Target, the cyanophage baseplate Pam3 plug gp18 domain-containing protein from Enterobacterales: MLSINEIPLSADNQQFSIAIAGASYKMAVSWRDPVWCLDLFRDDSTPLALALPLVSGADLLAQHIYLNLGFALVVGTDIVGQENPTKTDLGITSHLYVVTE

Starting binder, a nanobody (VHH): QVQLQESGGGLVQPGGSLRLSCAASGSISGLISMGWYRQTPGNQRELVATILSDGITTYADSLKGRFTISRENAENTVYLQMNSLKPEDTAIYYCKYWLLDDLYRVEDYWGQGTQVTVSS

Predicted structure:
Amino acid sequence: MLSINEIPLSADNQQFSIAIAGASYKMAVSWRDPVWCLDLFRDDSTPLALALPLVSGADLLAQHIYLNLGFALVVGTDIVGQENPTKTDLGITSHLYVVTE
Amino acid sequence: QVQLQESGGGLVQPGGSLRLSCAASGSISGLISMGWYRQTPGNQRELVATILSDGITTYADSLKGRFTISRENAENTVYLQMNSLKPEDTAIYYCKYWLLDDLYRVEDYWGQGTQVTVSS
Repeated sequence: MLSINEIPLSADNQQFSIAIAGASYKMAVSWRDPVWCLDLFRDDSTPLALALPLVSGADLLAQHIYLNLGFALVVGTDIVGQENPTKTDLGITSHLYVVTE
Repeated sequence: QVQLQESGGGLVQPGGSLRLSCAASGSISGLISMGWYRQTPGNQRELVATILSDGITTYADSLKGRFTISRENAENTVYLQMNSLKPEDTAIYYCKYWLLDDLYRVEDYWGQGTQVTVSS
């Protein structure tokens, strides 16, 4: 059974700490035209995965399975056929979710 | 393979109510969300409501609290209760299931749609 939580974002460059499955991480989300990108760090700022484009269609961490993080990051959009969050709709009609288990 | 079966559409008078259901056949793993969309002629499908597998719901702003998405205790059935129906609610209503598969892909599964017609 999956546990799913939305990571609340805004359409601004941002960085924050987040607890996922009992461990702490840091994330930075920035607009790098034409897409938003996510950087993932451990709590001590050790980089884990950098410049992950926020795109729908797959777990953002699919090429980082070797890290054994135990969660997936997925992007959804409310508008049918929209593949990526736009510069202005992040956190409004486009969403980032963390999926555990 | 997931197959979706919709029911509950039909003709109803203004002010009336309908309850749509959508059931998925077979065993489902990786369910992220279930939802309802609607489409009128000449327009794209628009979001009506979604429910995450953990129960959190989201609604399109334009519905003014007239529609309620819910799920039964089993994970495979989603409902849309539509109250105080108006002629502008006339549309084909589609359910959608959103899954994360074991190959790390996310997939949309759509029903074939059920017609809702609100007229005198």

The site on the target comprised strand residues, including Ile4, Glu6, Val74 to Thr77, Tyr97 and Val99, and loops bearing Gly57, Asp59 and Asp78 to Val80. The nanobody met it with all three CDR loops and part of its framework. Numbering is sequential along each chain, not an antibody scheme. All structures and binding effects were computed, not measured, and may be mistaken. Each trial mutated the best binder so far, called the parent.

## Trial 1: position 98

Trp98 in CDR3, which lay against target Val75, Gly76 and Tyr97, was mutated to Arg. The result was a large predicted gain, and the variant became the parent. In a shifted pose, Arg98 formed a salt bridge with target Asp78 and hydrogen bonds to Tyr97 and the Thr77 backbone. Its long, positively charged side chain probably suited these polar partners better than the indole had.

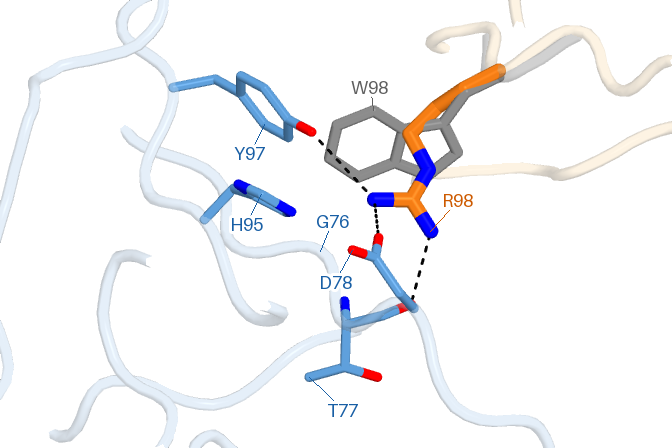
Trp98 to Arg near target Thr77, Asp78 and Tyr97, with the old binder overlaid on the new pose (old side chain gray, new orange, target blue). Dashes in these pictures mark polar contacts in a single prediction; some don't hold up in repeat predictions, and the text doesn't count them.

## Trial 2: positions 98 and 106

Arg98 to Glu was combined with Val106 to Leu, also in CDR3. Arg98 had paired with target Asp78, and Val106 had rested on Gly76. Predicted affinity fell sharply. The pose moved, and Glu98 only grazed target Tyr97, while Leu106 reached Gly57 and Val74. Exchanging the salt bridge for an acid near Asp78 was the likelier cause, although neither mutation was isolated.

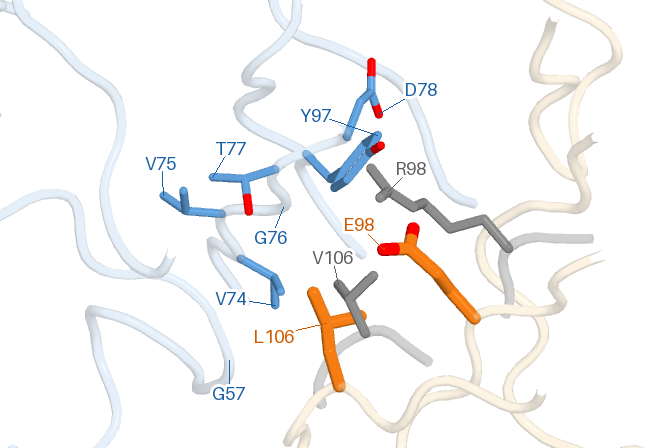
Arg98 to Glu and Val106 to Leu, with target Gly57, Val74, Asp78 and Tyr97.

## Trial 3: positions 98 and 104

Arg98, the partner of target Thr77, Asp78 and Tyr97, became Leu. This was paired with Tyr104 to Phe, at a CDR3 position touching target Asp59, Ala72 and Val74. The variant ranked far worse. It could not be placed reliably on the target, leaving no new contacts to interpret.

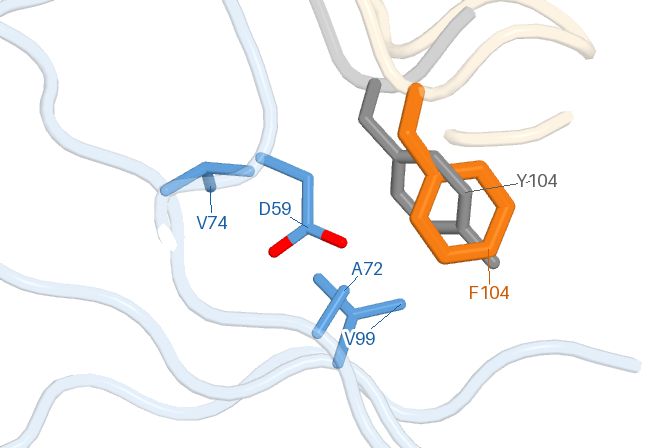
Tyr104 to Phe, with target Asp59, Ala72, Val74 and Val99.

## Trial 4: positions 58 and 104

The mutations were Thr58 to Ile in CDR2 and Tyr104 to Leu. Thr58 had no consistent contact, whereas Tyr104 lay against target Asp59, Ala72 and Val74. A large predicted loss followed. Ile58 found no steady partner, and Leu104 kept only Asp59. Reduced packing may have contributed, but either mutation could have been responsible.

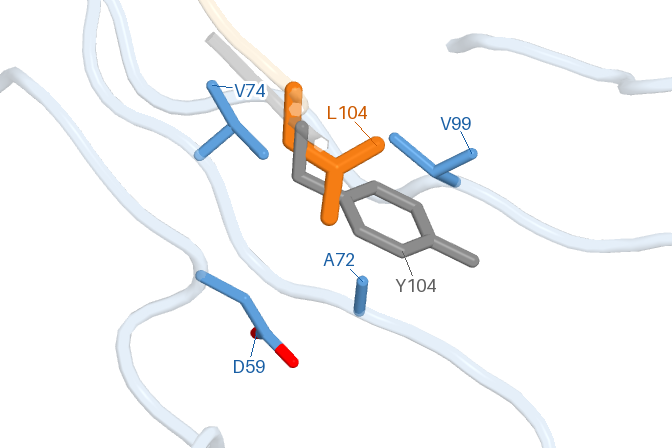
Tyr104 to Leu, with target Asp59, Ala72 and Val74.

## Trial 5: positions 100 and 106

Leu100 to Val and Val106 to Leu were made together in CDR3. Leu100 had contacted target Ile4, Val74 and Val99, and Val106 had contacted Gly76. Predicted affinity rose, and both mutations were carried forward. Val100 retained Ile4 and Val99, while Leu106 packed against Gly57 and Val74 and made a backbone hydrogen bond with Gly57. Framework Tyr37 also engaged target Asp78 and Val80, although Arg98 lost its bond to Tyr97. The pair may have fitted the hydrophobic strand surface better.

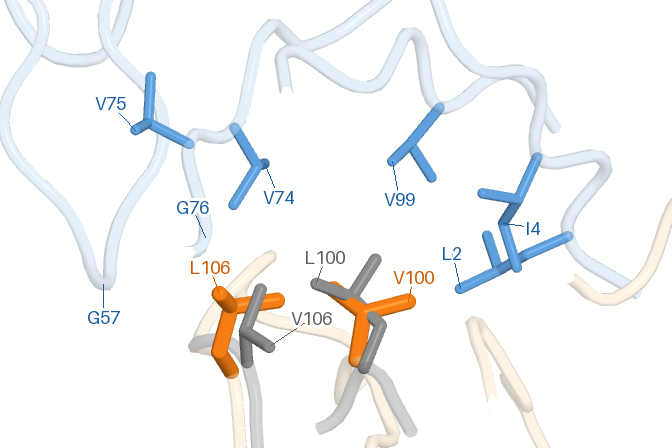
Leu100 to Val and Val106 to Leu, with target Ile4, Gly57, Val74 and Val99.

## Trial 6: position 98

Arg98, still bonded to target Asp78 and the Thr77 backbone, was mutated to Tyr. This ranked far below the parent. Tyr98 lay on target Gly76 and made neither polar interaction, suggesting that ring packing could not replace them.

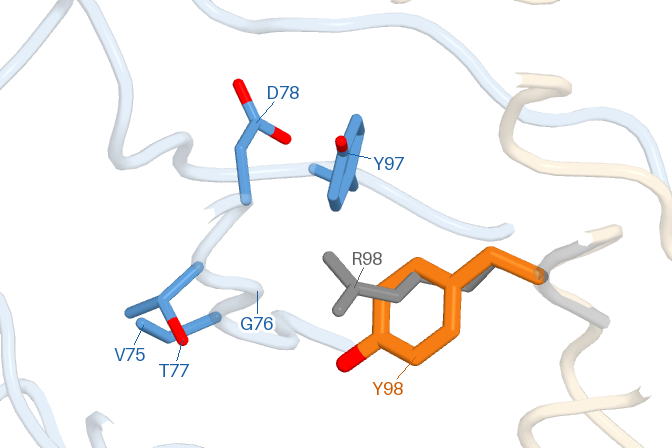
Arg98 to Tyr, with target Gly76, Thr77 and Asp78.

## Trial 7: positions 32 and 101

Ile32 to Thr in CDR1 accompanied Asp101 to Met in CDR3. Ile32 had packed against target Ile4 and Tyr97, and Asp101 had only brushed Leu2. The predicted loss was large. Thr32 kept both partners, Met101 had no stable contact, and binder Leu106 stopped packing against target Gly57. A more polar residue at 32 or an altered CDR3 shape could have been the cause.

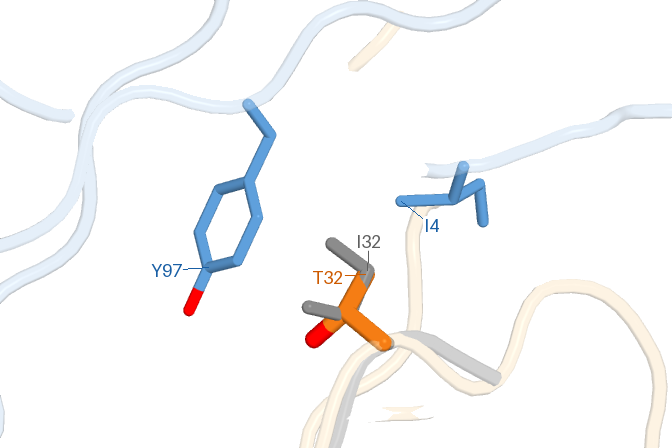
Ile32 to Thr, with target Ile4 and Tyr97.

## Trial 8: positions 58 and 106

Thr58 to Ile was paired with Leu106 to Val. Thr58 had lightly touched target Ile92 and His95, while Leu106 had engaged Gly57 and Val74. Predicted affinity dropped steeply. Val106 preserved those contacts, Ile58 grazed His95, and framework Leu47 lost target Ile79. These small changes did not explain the result, though Ile58 had now appeared in two large predicted losses.

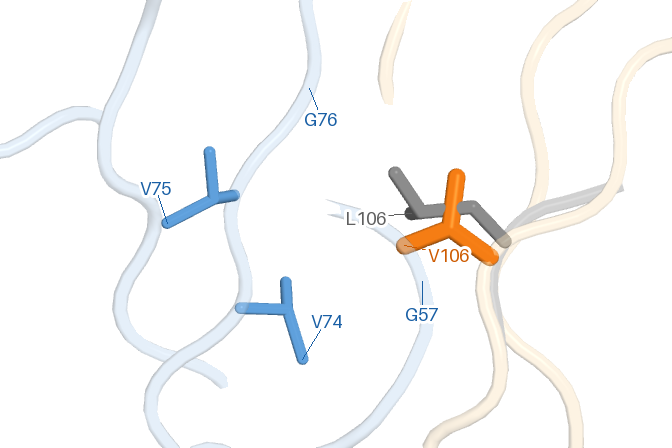
Leu106 to Val, with target Gly57 and Val74.

## Trial 9: positions 96 and 104

This trial combined Lys96 to Leu and Tyr104 to Gly, both in CDR3. Lys96 had skimmed target Thr77, and Tyr104 had packed against Ala72 and Val99 and hydrogen-bonded to Glu101. The variant ranked worse. Leu96 had no steady contact, and Gly104 made only a backbone hydrogen bond with target Asp59. The Arg98 salt bridge also disappeared, which may have mattered alongside the missing packing.

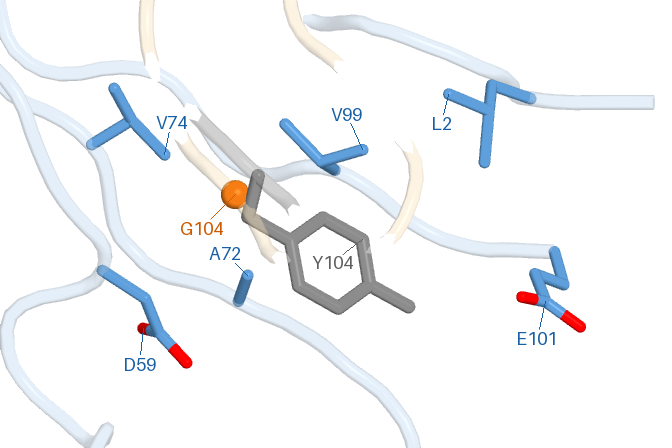
Tyr104 to Gly, with target Asp59, Ala72, Val99 and Glu101.

## Trial 10: positions 31 and 52

Leu31 to Phe in CDR1 was tested with Leu52 to Asn in CDR2. Leu31 had been in marginal contact with target Ile4, and Leu52 had lain against Glu6. The pair gave a predicted gain and entered the parent. Phe31 remained peripheral, whereas Asn52 hydrogen-bonded to Glu6. An amide plausibly suited that carboxylate better than a hydrocarbon did, but a contribution from Phe31 could not be excluded.

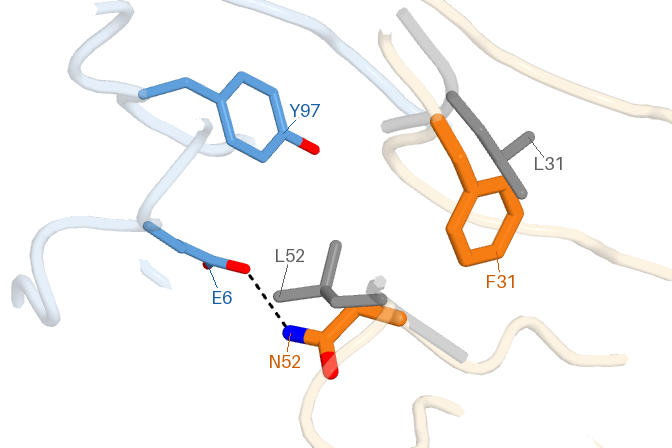
Leu31 to Phe and Leu52 to Asn, with target Glu6 and Tyr97.

## Trial 11: position 101

Asp101, at the fringe of the interface near target Leu2, was mutated to Phe. Predicted affinity fell. Phe101 found no lasting partner, while binder Tyr104 lost its backbone bond to target Asp59 and Leu106 its packing on Gly57. The effect was probably indirect, through the shape of CDR3.

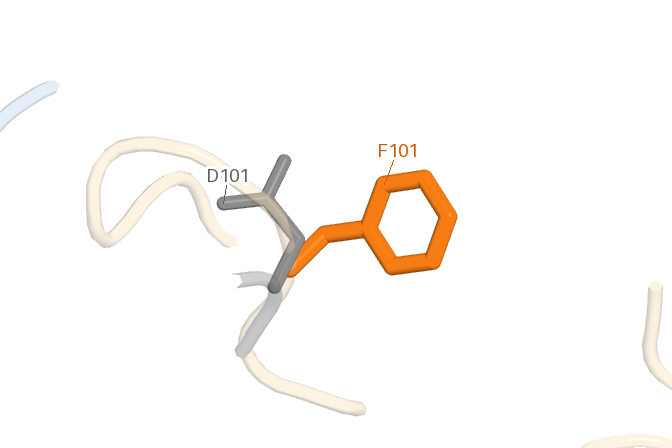
Asp101 to Phe, with no target residue close enough to draw.

## Trial 12: positions 32 and 104

Ile32 to Leu was combined with Tyr104 to Phe. Ile32 had contacted target Tyr97, and Tyr104 had contacted Ala72, Val99 and the Asp59 backbone. The design ranked below the parent. Phe104 kept all these contacts and Leu32 added target Ile4, but Arg98 lost its salt bridge. That loss may have outweighed the added packing.

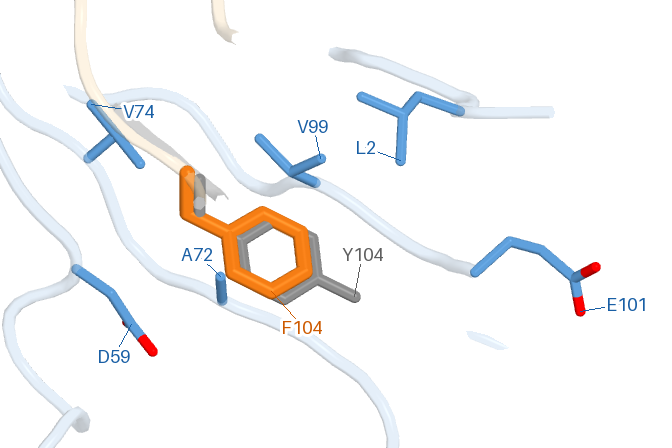
Tyr104 to Phe, with target Asp59, Ala72 and Val99.

## Trial 13: position 104

Tyr104, which touched target Ala72 and Val99 and bonded to the Asp59 backbone, was mutated to Leu alone. Predicted affinity was essentially unchanged, and the parent was retained. Leu104 kept only Ala72, and binder Val100 lost target Ile4. The ring therefore seemed dispensable here, casting further suspicion on Ile58 in trial 4, although that parent differed.

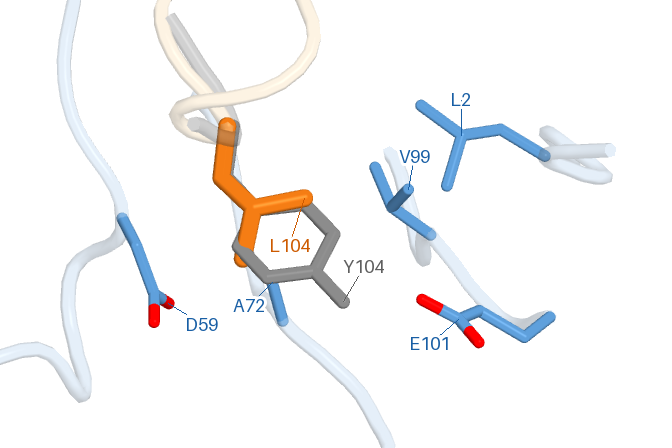
Tyr104 to Leu, with target Asp59, Ala72 and Val99.

## Trial 14: position 105

Arg105 in CDR3, which made only glancing contact with target Gly57, was mutated to Pro. The variant ranked far worse. Pro105 touched Gly57 just as lightly, but the neighboring Tyr104 lost its backbone bond to target Asp59, and Leu106 its packing on Gly57. Proline restricts backbone geometry and probably distorted this segment.

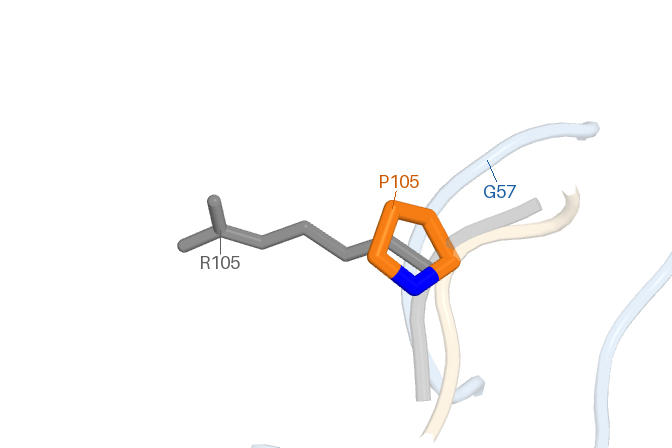
Arg105 to Pro, with target Gly57.

## Trial 15: positions 30 and 104

Gly30 to Leu in CDR1 was paired with Tyr104 to Asp. Gly30 had grazed target Ile4, while Tyr104 had engaged Asp59, Ala72 and Val99. The outcome was a large predicted loss. Leu30 packed against target Leu2 and Ile4. Asp104 kept the backbone bond but placed a negative charge near target Asp59 and Glu101. Repulsion was a likely cause, though replacing the glycine may also have strained CDR1.

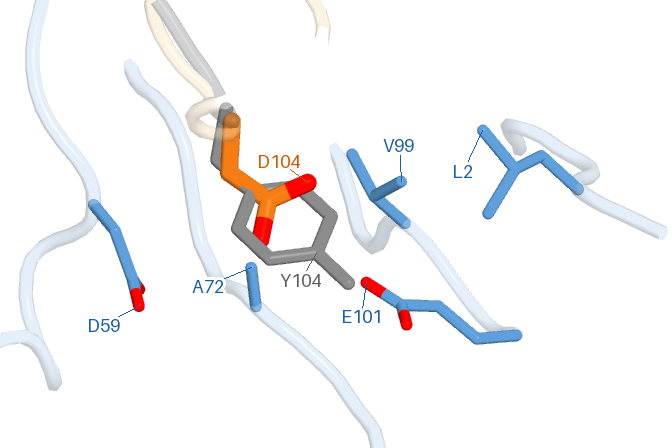
Tyr104 to Asp, with target Asp59, Ala72 and Glu101.

## Trial 16: positions 98 and 102

Arg98 to His was made with Asp102 to Val in CDR3. Arg98 had bonded to target Thr77 and Asp78, and Asp102 had brushed Leu2. Predicted affinity fell markedly. Val102 stayed marginal, and His98 made no consistent contact. Histidine, shorter and mostly uncharged, probably could not stand in for arginine, although Val102 may have shared responsibility.

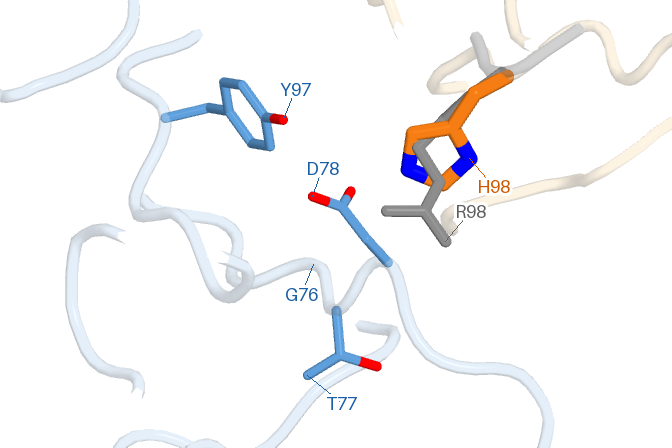
Arg98 to His, with target Thr77, Asp78 and Tyr97.

## Trial 17: position 98

Arg98, with its bonds to target Asp78 and the Thr77 backbone, was mutated to Leu alone. The variant ranked worse. Leu98 only grazed target Tyr97, consistent with a position that depended on polar interactions.

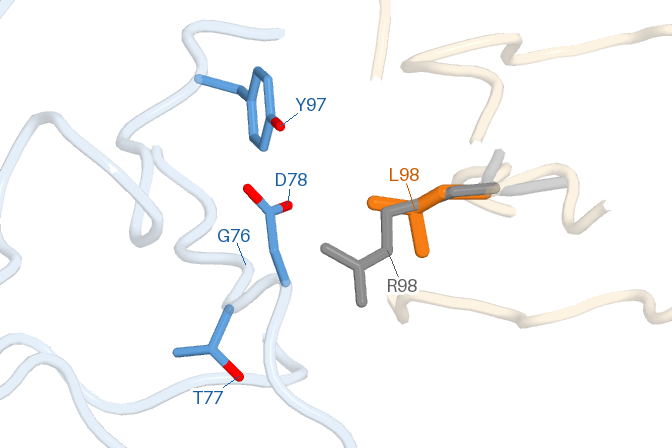
Arg98 to Leu, with target Thr77, Asp78 and Tyr97.

## Overall result

The best design came from trial 10: QVQLQESGGGLVQPGGSLRLSCAASGSISGFISMGWYRQTPGNQRELVATINSDGITTYADSLKGRFTISRENAENTVYLQMNSLKPEDTAIYYCKYRLVDDLYRLEDYWGQGTQVTVSS

It carried Leu31 to Phe, Leu52 to Asn, Trp98 to Arg, Leu100 to Val and Val106 to Leu. It ranked far better than the starting nanobody, and its interface was modelled with confidence.

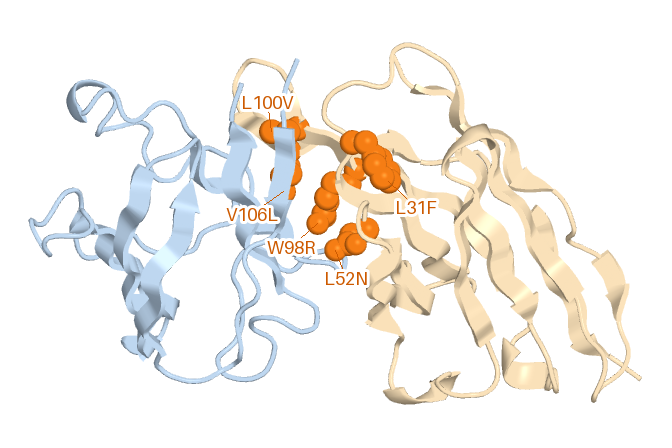
The final complex, with the target pale blue, the binder pale orange and the side chains that differ from the start as orange spheres.

The predictions most clearly favored Arg at binder position 98, bonded to target Asp78 and the Thr77 backbone. They also favored aliphatic side chains on the hydrophobic strands, with Val100 against target Ile4 and Val99 and Leu106 against Val74, and a hydrogen-bonding Asn52 facing target Glu6. These three were all gained through paired mutations. Position 104, beside target Ala72, accepted Tyr or Leu.

Several original binder residues completed the modelled interface. Ile32 lay on target Tyr97, Thr58 hydrogen-bonded to the Ile92 backbone, and framework Tyr37, Leu47 and Trp110 covered the Asp78 to Val80 loop.

The predictions disfavored every tested replacement of Arg98, as well as Phe101 and Pro105, which appeared to disturb CDR3 where it met target Gly57 and Asp59. On evidence from paired mutations only, they also argued against Ile58 and against acidic side chains near target Asp59, Asp78 or Glu101.